Student: How does a small helical protein hold on to a surface crowded with arginines and lysines, where each long, positively charged side chain needs a partner or a cover? The target is an EVE domain-containing protein from Bacteroidota, and the binder is a 90-residue minibinder.
Target sequence: MNNNNRTWLAFANRKRCRHADAIHALGFISWRMGRARFAIGDVVYLFMSDERCVRFKLIVTAENCKREDQAFWEEASPNDITYKLELLEEYDGAHLSEQELCKHGFKGGRALEVPNCNNTELISYIQTIF
Starting binder: GEEELIEAIEKLKKFGERILKNSKNFTLEELKRKVEIFLRGQDILEKIQHKENLVLGRAFDILDEQEERLEDVLIKREQEEEEKKKKKKQ

The predicted pose of the binder on its target:
């Protein structure tokens, strides 16, 4: 990854989609091209709303895609245009829990923009653990 | 402080609920404007959380879910308007 690409922390809402199951079955998930302004090659760390931890390191490999993870949605999936986020690594330990992330500047909420993406301590911590 | 931010989050949540409940009563342009107001509010509250060094992640989870649902409605309405244009051109 070159230094022109950004790193993101995204919120995976388990109420709407079984993201972990989708990643395990497909090797990727579809992520709505709404407010997200990803670029191909960006890294996206996925915070799991049910487990309250970061579990997956994903990479943006395509944009302007049809949604392909519909089978894993708990409700009707939207008919939207998406990024393809492919799995790079999965972390199954205890060091990326919400409590641990908060020690390094995590405050919750949407993590797609400047405050969390520019939190170099938080991002560095996450990168060190993967 | 924290109590004021929590109250603001709840007010924004209620505003989003009103948009969802009344979405059929808005034109697409009105709906876009109202959703944009919601999104700007979300951005402002998130920045306040960071400026004041508060940790209210679960409260913001609620706003994230509501943003997703507002986007669903907007996408559906945009698709419906596009279908109307195709029928008129046929």
């Amino acid at each position: 990854m070159n230094n022109n690409n950004r790193t993101w922390l995204a919120f995976a809402n388990r109420k709407r989609c079984r993201h972990a199951d989708a990643i395990h079955a497909l090797g990727f998930i579809s992520w709505r091209m709404g407010r997200a302004r990803f670029a191909i090659g960006d890294v996206v760390y996925l915070f799991m709303s049910d487990e309250r931890c970061v579990r997956f390191k994903l990479i943006v490999t395509a944009e302007n895609c049809k949604r392909e993870d519909q089978a894993f949605w708990e409700e009707a999936s939207p008919n939207d245009i998406t990024y393809k986020l492919e799995l790079l690594e999965e972390y199954d330990g205890a060091h990326l829990s919400e409590q641990e992330l908060c020690k390094h500047g995590f405050k919750g909420g949407r993590a797609l923009e400047v405050p969390n993406c520019n939190n170099t301590e938080l991002i560095s911590y996450i990168q060190t653990i993967f | 402080g924290e109590e004021e931010l929590i109250e603001a989050i709840e007010k924004l949540k209620k505003f989003g609920e009103r948009i969802l409940k009344n979405s059929k009563n808005f034109t697409l342009e009105e709906l876009k404007r109202k959703v944009e107001i919601f999104l700007r509010g979300q951005d402002i509250l998130e920045k306040i959380q960071h400026k004041e060094n508060l940790v209210l992640g679960r409260a913001f989870d609620i706003l994230d879910e509501q943003e997703e649902r507002l986007e669903d409605v907007l996408i559906k309405r945009e698709q419906e308007e596009e279908e109307k244009k195709k029928k008129k051109k046929q």

Tutor: The target's site holds K15, R16, R32, R35, R52, K107 and R110, with F11, C102 and F106 as greasier spots among them. The binder answers with two helices and the loop between them. On helix 2, D43 and E46 face R110. On helix 3, D61 pairs with R52, E65 with K15, E68 with R16 and E71 with R32. Keep in mind that the structures are computed models, and each verdict on binding is a prediction read from the modelled interface, not a measurement.

Student: The first design joins V55I and E65N. V55, in the loop, only grazes the target's C102, F106 and K107, while E65, on helix 3, forms a salt bridge with K15. Is binding predicted to get better or worse?

Tutor: Worse, most likely, and by a large margin. The model can't place either new side chain with confidence, so the contacts explain little. One plausible factor is that asparagine gives up a negative charge beside a lysine, but the two replacements aren't separated. The starting design stays as the reference.

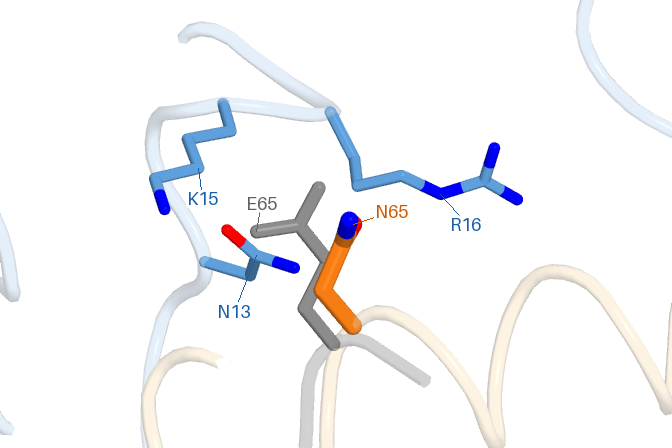
E65N near the target's N13, K15 and R16, with the old side chain in gray, the new one in orange and the target in blue. Dashes in these pictures mark polar contacts in a single prediction; some don't hold up in repeat predictions, and the text doesn't count them.

Student: Next is I75A. I75 lies far along helix 3 and packs against the target's R32. True or false: this replacement is predicted to favor binding?

Tutor: False; it is expected to disfavor binding. A75 has no steady contact with the target, and nearby Q79 loses its hydrogen bond to the backbone of N79. Alanine is probably too small to fill the space isoleucine fills. The reference is unchanged.

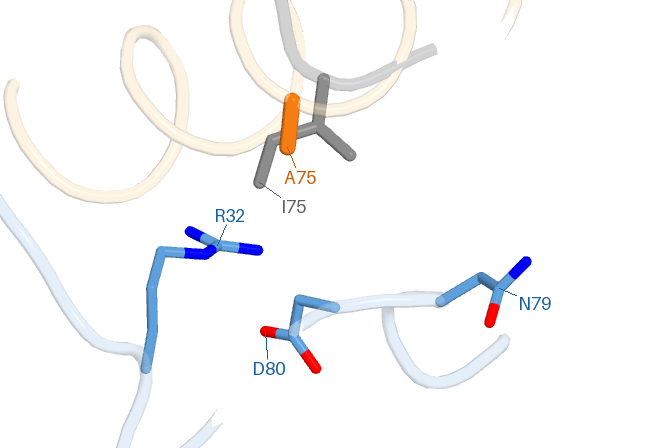
I75A near the target's R32, N79 and D80.

Student: And I75F, at the same spot over R32? Is it a predicted gain-of-affinity replacement?

Tutor: No, the predicted affinity drops. F75 leaves R32 and packs on the target's N79 and D80. E65 gains packing on K15, but E71 stops packing on R32 and Q79 again loses its bond to N79. The ring may simply be too bulky here. The reference stands.

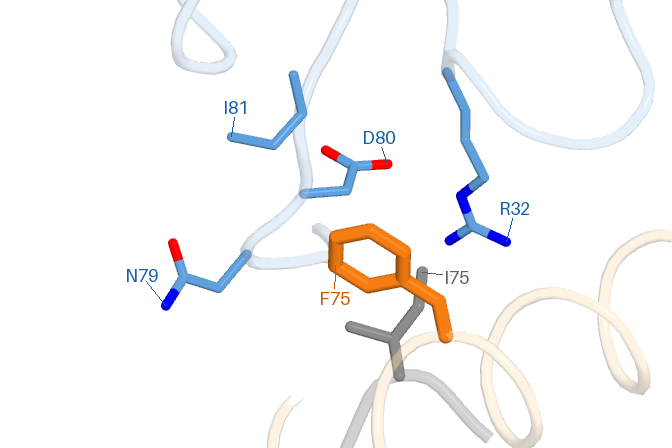
I75F near the target's R32, N79, D80 and I81.

Student: Now E68Y with E71D, both on helix 3. E68 hydrogen-bonds to the target's N13 and both packs on and pairs with R16; E71 packs on and pairs with R32. Better or worse?

Tutor: Much worse, by the prediction. Y68 still packs on R16 but has lost the salt bridge and the bond to N13. D71 keeps its salt bridge with R32 and touches R35 as well. E65 also loses its pairing with K15. Tyrosine's lack of negative charge is a likely factor, though this design can't isolate it. The reference doesn't change.

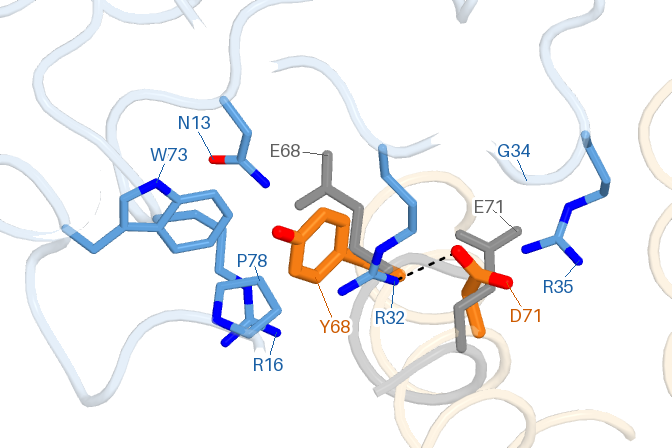
E68Y and E71D near the target's N13, R16, R32, G34, R35, W73 and P78.

Student: Then G57P, in the loop. G57 shares a backbone-to-backbone hydrogen bond with the target's K107. True or false: proline is predicted to favor binding?

Tutor: True. P57 packs on the target's E98 and F106, while the neighboring L56 takes up a backbone bond with K107. V55 now packs on C102, and E65 on K15. Proline is nonpolar and stiffens a chain, which may suit this loop. This design becomes the new reference, so P57 is carried forward.

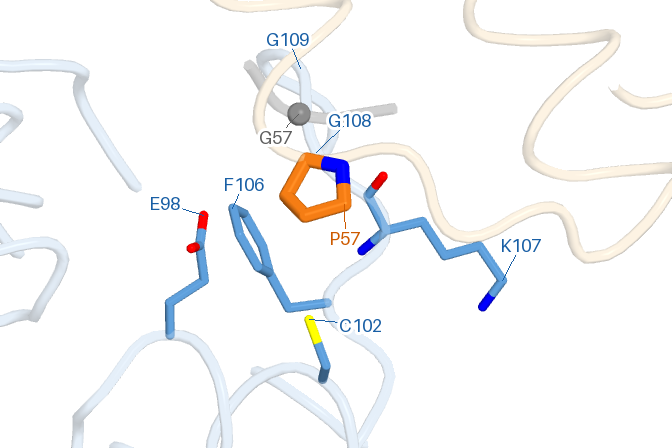
G57P near the target's E98, C102, F106, K107, G108 and G109.

Student: On that background come Q49R, R58V and D64W. Q49 packs on K107 and hydrogen-bonds to its backbone. R58 packs on R52, despite the like charge, and pairs with the target's E98. D64 packs on R110. Is the trio a predicted gain of affinity?

Tutor: No, it predicts a large loss. R49 keeps only the packing on K107, V58 touches nothing steadily, and W64 packs on F11 and R110. E46 also loses its salt bridge with R110. Valine has no charge to offer E98, which may matter, but three replacements are entangled. The reference, with P57, remains.

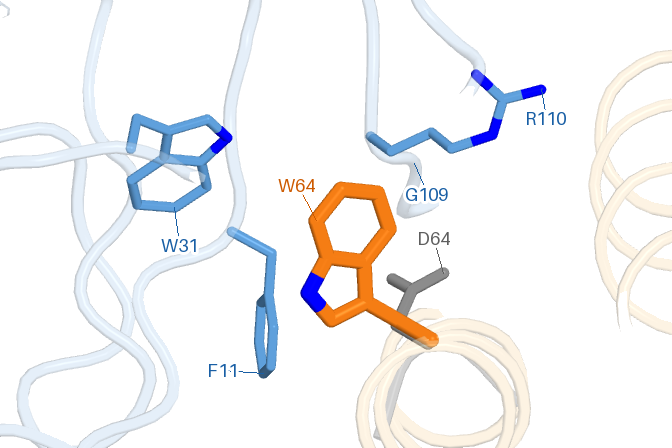
D64W near the target's F11, W31, G109 and R110.

Student: Another trio: E46L, V55R and D64V. E46 pairs with R110, V55 packs on C102 and K107, and D64 packs on R110. Does predicted binding improve or weaken?

Tutor: It weakens, most likely. L46 packs on K107, R55 keeps only C102, and V64 packs on F11 and G109. Two hydrogen bonds to K107, from N53 and from the backbone of L56, disappear. Arginine at 55 brings positive charge close to a lysine, a possible cause, though the blame can't be divided. The reference holds.

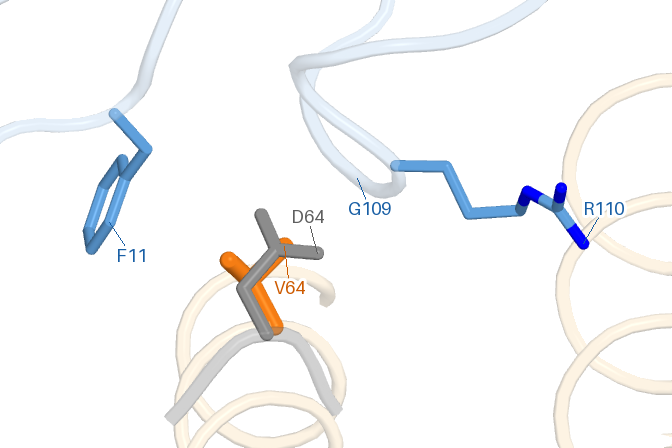
D64V near the target's F11, G109 and R110.

Student: What about P57K with I75V? P57 packs on E98 and F106, and I75 on R32. True or false: the pair is predicted to favor binding?

Tutor: False; it is expected to disfavor binding strongly. K57 packs on E98 and C102, V75 just grazes N79, and the whole binder shifts. D43 loses its salt bridges with R35 and R110, and Q49 its bond to K107's backbone. Lysine adds positive charge to an already positive neighborhood, which may contribute. The reference keeps P57 and I75.

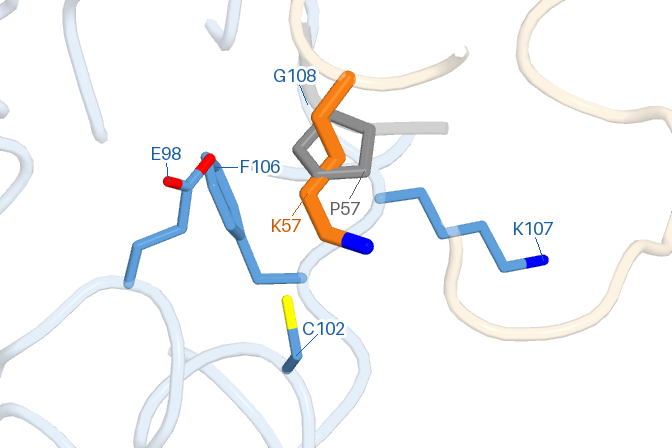
P57K near the target's E98, C102, F106, K107 and G108.

Student: Next, D43W and E71Y. D43, on helix 2, pairs with R35 and R110. E71 packs on and pairs with R32, and hydrogen-bonds to the backbone of R35. Is this a predicted gain of affinity?

Tutor: No, predicted affinity is about unchanged. W43 finds no steady contact, but Y71 packs on R32, G34 and R35. Tyrosine's broad aromatic face may make up for some of the lost charge pairing. As there is no gain, the reference stays.

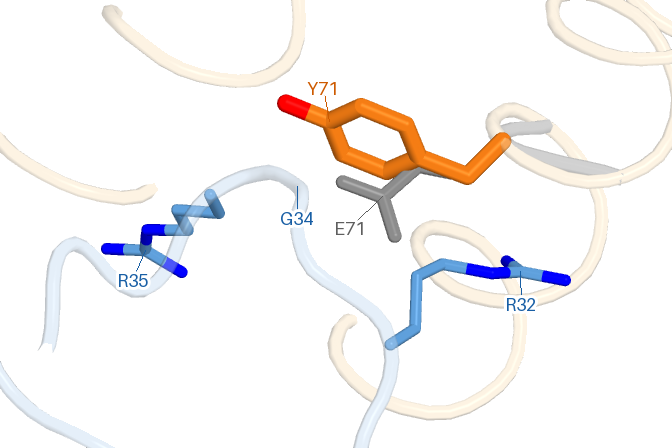
E71Y near the target's R32, G34 and R35.

Student: E68L comes alone. In the reference, E68 packs on N13 and R16, hydrogen-bonds to N13, pairs with R16, and makes a backbone hydrogen bond to R32. Better or worse?

Tutor: Worse, most likely. L68 still packs on N13 and R16, but the polar contacts are gone. E65 swaps its salt bridge with K15 for a hydrogen bond to N13. Since only one residue changes, the inference is cleaner: cover without negative charge seems insufficient beside R16. E68 stays in the reference.

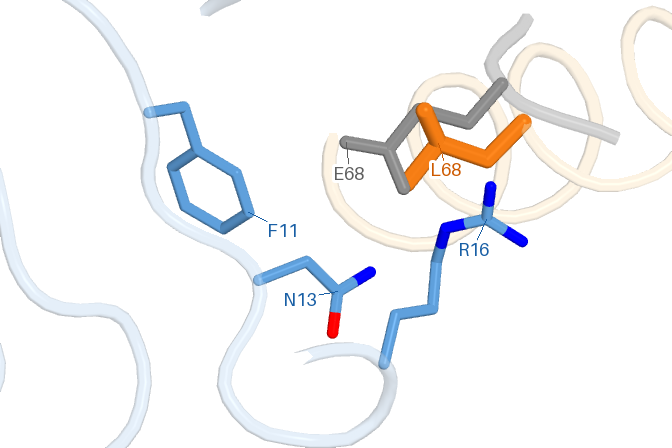
E68L near the target's F11, N13 and R16.

Student: Then H50Q with E71Q. H50, on helix 2, brushes K107 and C117; E71 packs on and pairs with R32 and bonds to the backbone of R35. True or false: predicted binding benefits?

Tutor: False; the prediction is weaker binding. Q50 makes no steady contact, and Q71 retains only the packing on R32. Glutamine is close to glutamate in size but uncharged, so the lost pairing with R32 is a reasonable suspect. The design doesn't separate the two, and the reference is kept.

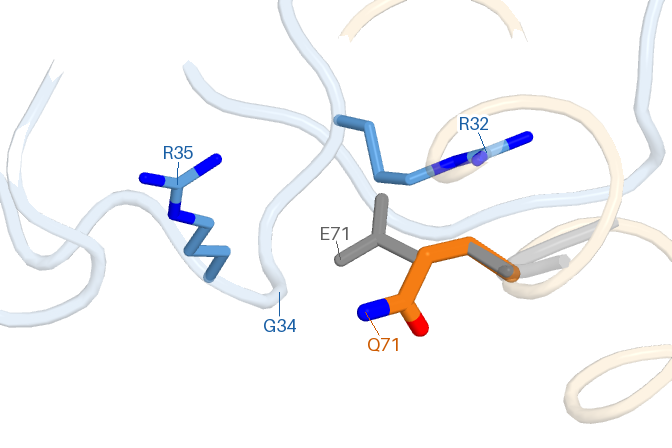
E71Q near the target's R32, G34 and R35.

Student: L54A, in the loop? L54 makes only slight contact with K107. Is a gain of affinity predicted?

Tutor: No, affinity is predicted to stay about the same. A54 makes the same slight contact. Some contacts elsewhere drop out, including E68's bond to N13, without a visible cost in the ranking. Leucine probably had little to lose here. The reference is unchanged.

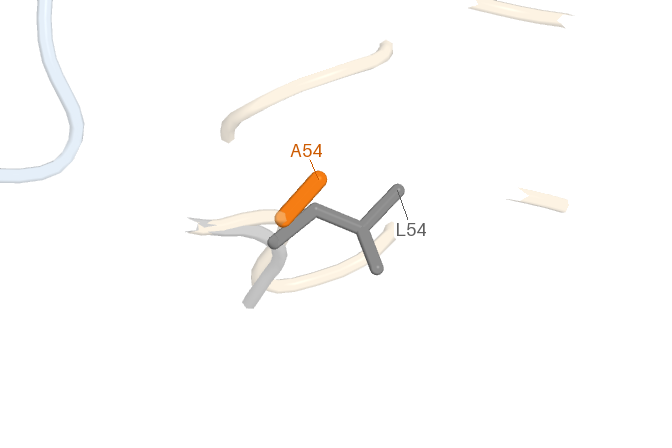
L54A, with no target residue close enough to be drawn.

Student: Now L39F and E46Q, both on helix 2. L39 packs on R35, and E46 pairs with R110. Would you expect better or worse?

Tutor: Better, by the prediction. F39 still packs on R35. Q46 gives up the salt bridge but packs on G109 and hydrogen-bonds to the backbone of G108 and R110. E67 gains packing on R35, while D43 loses its pairing with R110. A polar, uncharged amide may suit this stretch of exposed backbone, though F39 could share the credit. Both replacements enter the new reference.

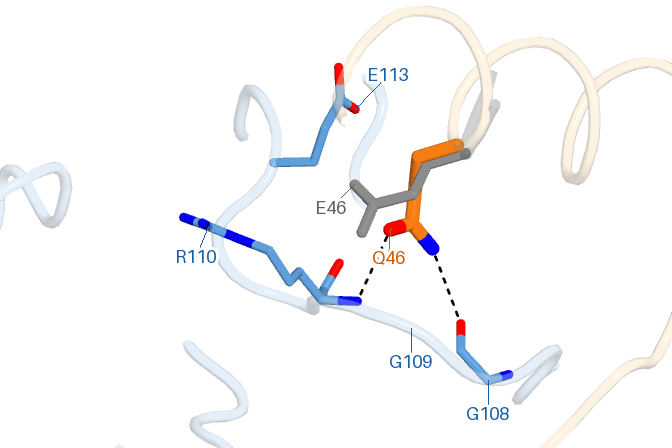
E46Q near the target's G108, G109, R110 and E113.

Student: H50Q returns, this time with E83K. H50 packs on K107, and E83, near the end of helix 3, has no steady contact. True or false: the pair is predicted to favor binding?

Tutor: False; binding is predicted to be about unaffected. Neither Q50 nor K83 makes a steady contact. Histidine's packing on K107 seems dispensable, and position 83 appears to lie outside the interface. The reference stays as it was.

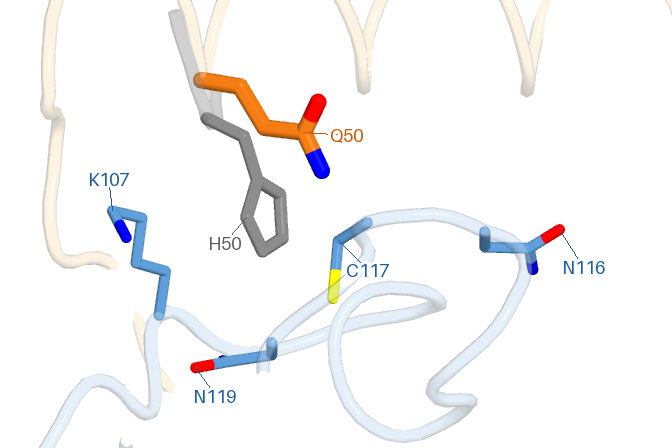
H50Q near the target's K107, N116, C117 and N119.

Student: D61W and R69I, on helix 3. D61 pairs with R52. R69 packs on R16, despite the like charge, and pairs with the target's E75. Is affinity predicted to rise?

Tutor: No, it is predicted to fall. W61 gains a good deal, packing on F11, F47, F106 and G109 and hydrogen-bonding to E98, but I69 has no steady contact. Two salt bridges vanish together, and the new packing apparently doesn't repay them. Which loss matters more is unclear. The reference remains.

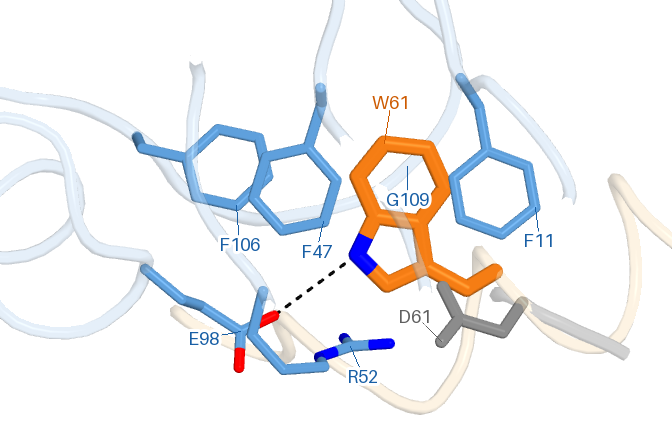
D61W near the target's F11, F47, R52, E98, F106 and G109.

Student: Next, F39Y, Q42K and E65K. F39 packs on R35, Q42 hydrogen-bonds to R35, and E65 pairs with K15. Better or worse?

Tutor: Far worse, most likely. Y39 still packs on R35, but K42 hardly meets R110 and K65 has no steady contact. The binder shifts, and Q46 and Q49 lose hydrogen bonds to the target's backbone. Two added lysines facing a positive surface are a likely source of repulsion. The reference doesn't change.

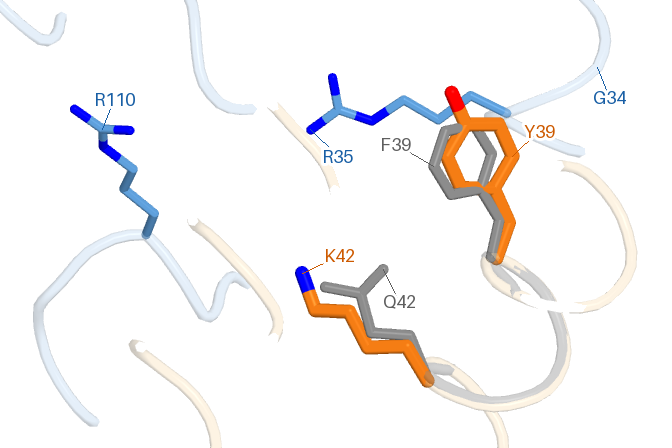
F39Y and Q42K near the target's G34, R35 and R110, with the old binder laid onto the new pose.

Student: And D61G, R69Q and I75A together? D61 pairs with R52, R69 packs on R16 and pairs with E75, and I75 packs on R32. True or false: predicted binding improves?

Tutor: False; it is predicted to suffer badly. None of the three new residues makes a steady contact. E67 also stops packing on R35, and E68 loses its backbone bond to R32. All three side chains are smaller or uncharged, so cover and pairing go together. I75A was also unfavorable alone, on the starting design, but the shares of the other two are unknown. The reference stands.

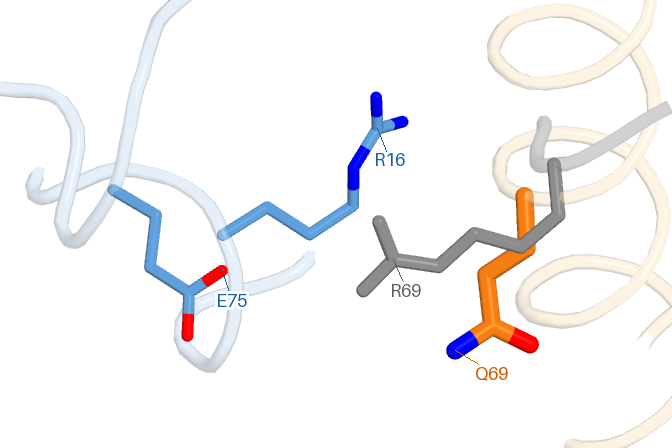
R69Q near the target's R16 and E75.

Student: Now H50Q, D64F and E65D. H50 packs on K107, D64 on R110, and E65 pairs with K15. Is this a predicted gain of affinity?

Tutor: Yes, predicted affinity improves. Q50 hydrogen-bonds to the backbone of N116, F64 packs on F11, G109 and R110, and D65 hydrogen-bonds to N13. In exchange, Q46 loses its packing on G109 and its bond to G108's backbone. An aromatic ring beside F11 is a plausible help, but the three replacements arrive together. All three join the new reference.

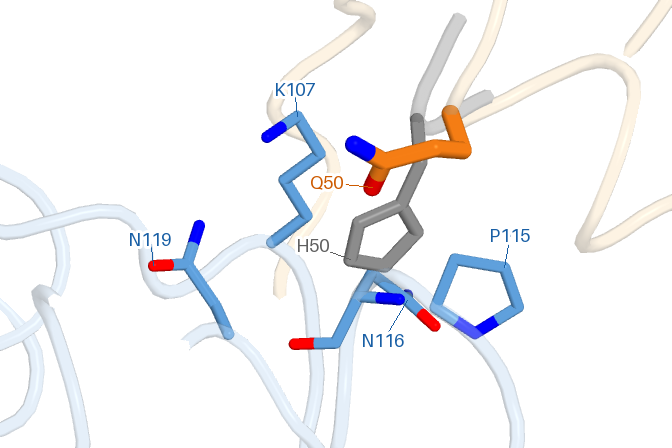
H50Q near the target's K107, P115, N116 and N119.

Student: I75L, then, with I75 packing on R32. Better or worse?

Tutor: Most likely neither. L75 packs on D80 instead of R32, and E68 stops packing on R16, yet Q79 keeps its bond to N79. Leucine matches isoleucine in size and greasiness, which may be why little changes. The reference keeps I75.

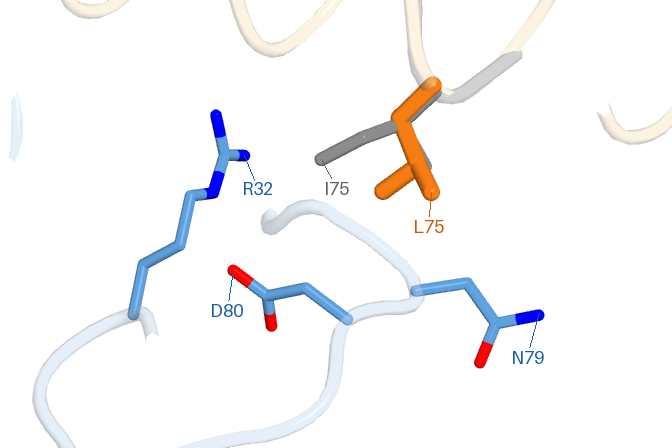
I75L near the target's R32, N79 and D80.

Student: So which design is best overall?

Tutor: The one that brought in H50Q, D64F and E65D, on top of G57P, L39F and E46Q. It is predicted to bind far better than the starting design, and its modelled interface is confident.
Best design: GEEELIEAIEKLKKFGERILKNSKNFTLEELKRKVEIFFRGQDILQKIQQKENLVLPRAFDILFDQEERLEDVLIKREQEEEEKKKKKKQ

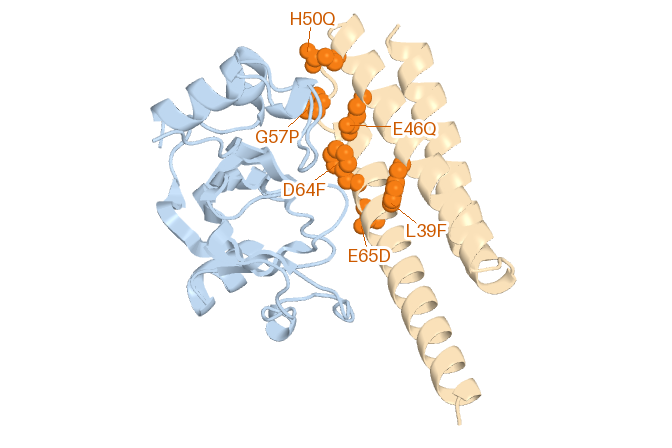
The whole final complex, with the target in pale blue, the binder in pale orange and the side chains that differ from the start as orange spheres.

Student: What does this target want from a binder, then?

Tutor: Above all, the predictions favor negative charge along helix 3. Position 68 has the clearest case: leucine alone weakens the prediction, so glutamate should stay by R16 and N13. At 71, glutamate pairs with R32; tyrosine was tolerated alongside D43W, while glutamine appeared in a weaker design. E67 and D72 also pair with arginines but were never varied. D61, with R52, and R69, with E75, look worth keeping, though they were only changed together.

At 75, a mid-sized aliphatic such as isoleucine or leucine is favored; alanine is too small and phenylalanine seems too large. Proline suits 57, the one gain that belongs to a single replacement. Phenylalanine at 39, glutamine at 46 and 50, phenylalanine at 64 and aspartate at 65 all came in favorable combinations, so their separate shares are unknown. At 64, tryptophan and valine also reached F11, but in designs that did worse. Positions 54 and 83 seem to matter little.

What to avoid is extra positive charge facing the site: the designs that put lysine at 42, 57 or 65, or arginine at 49 or 55, all did worse, though never with those changes alone. Be wary, too, of trading a salt bridge for greasy packing, since broad new contacts at 61 didn't rescue the design that had them.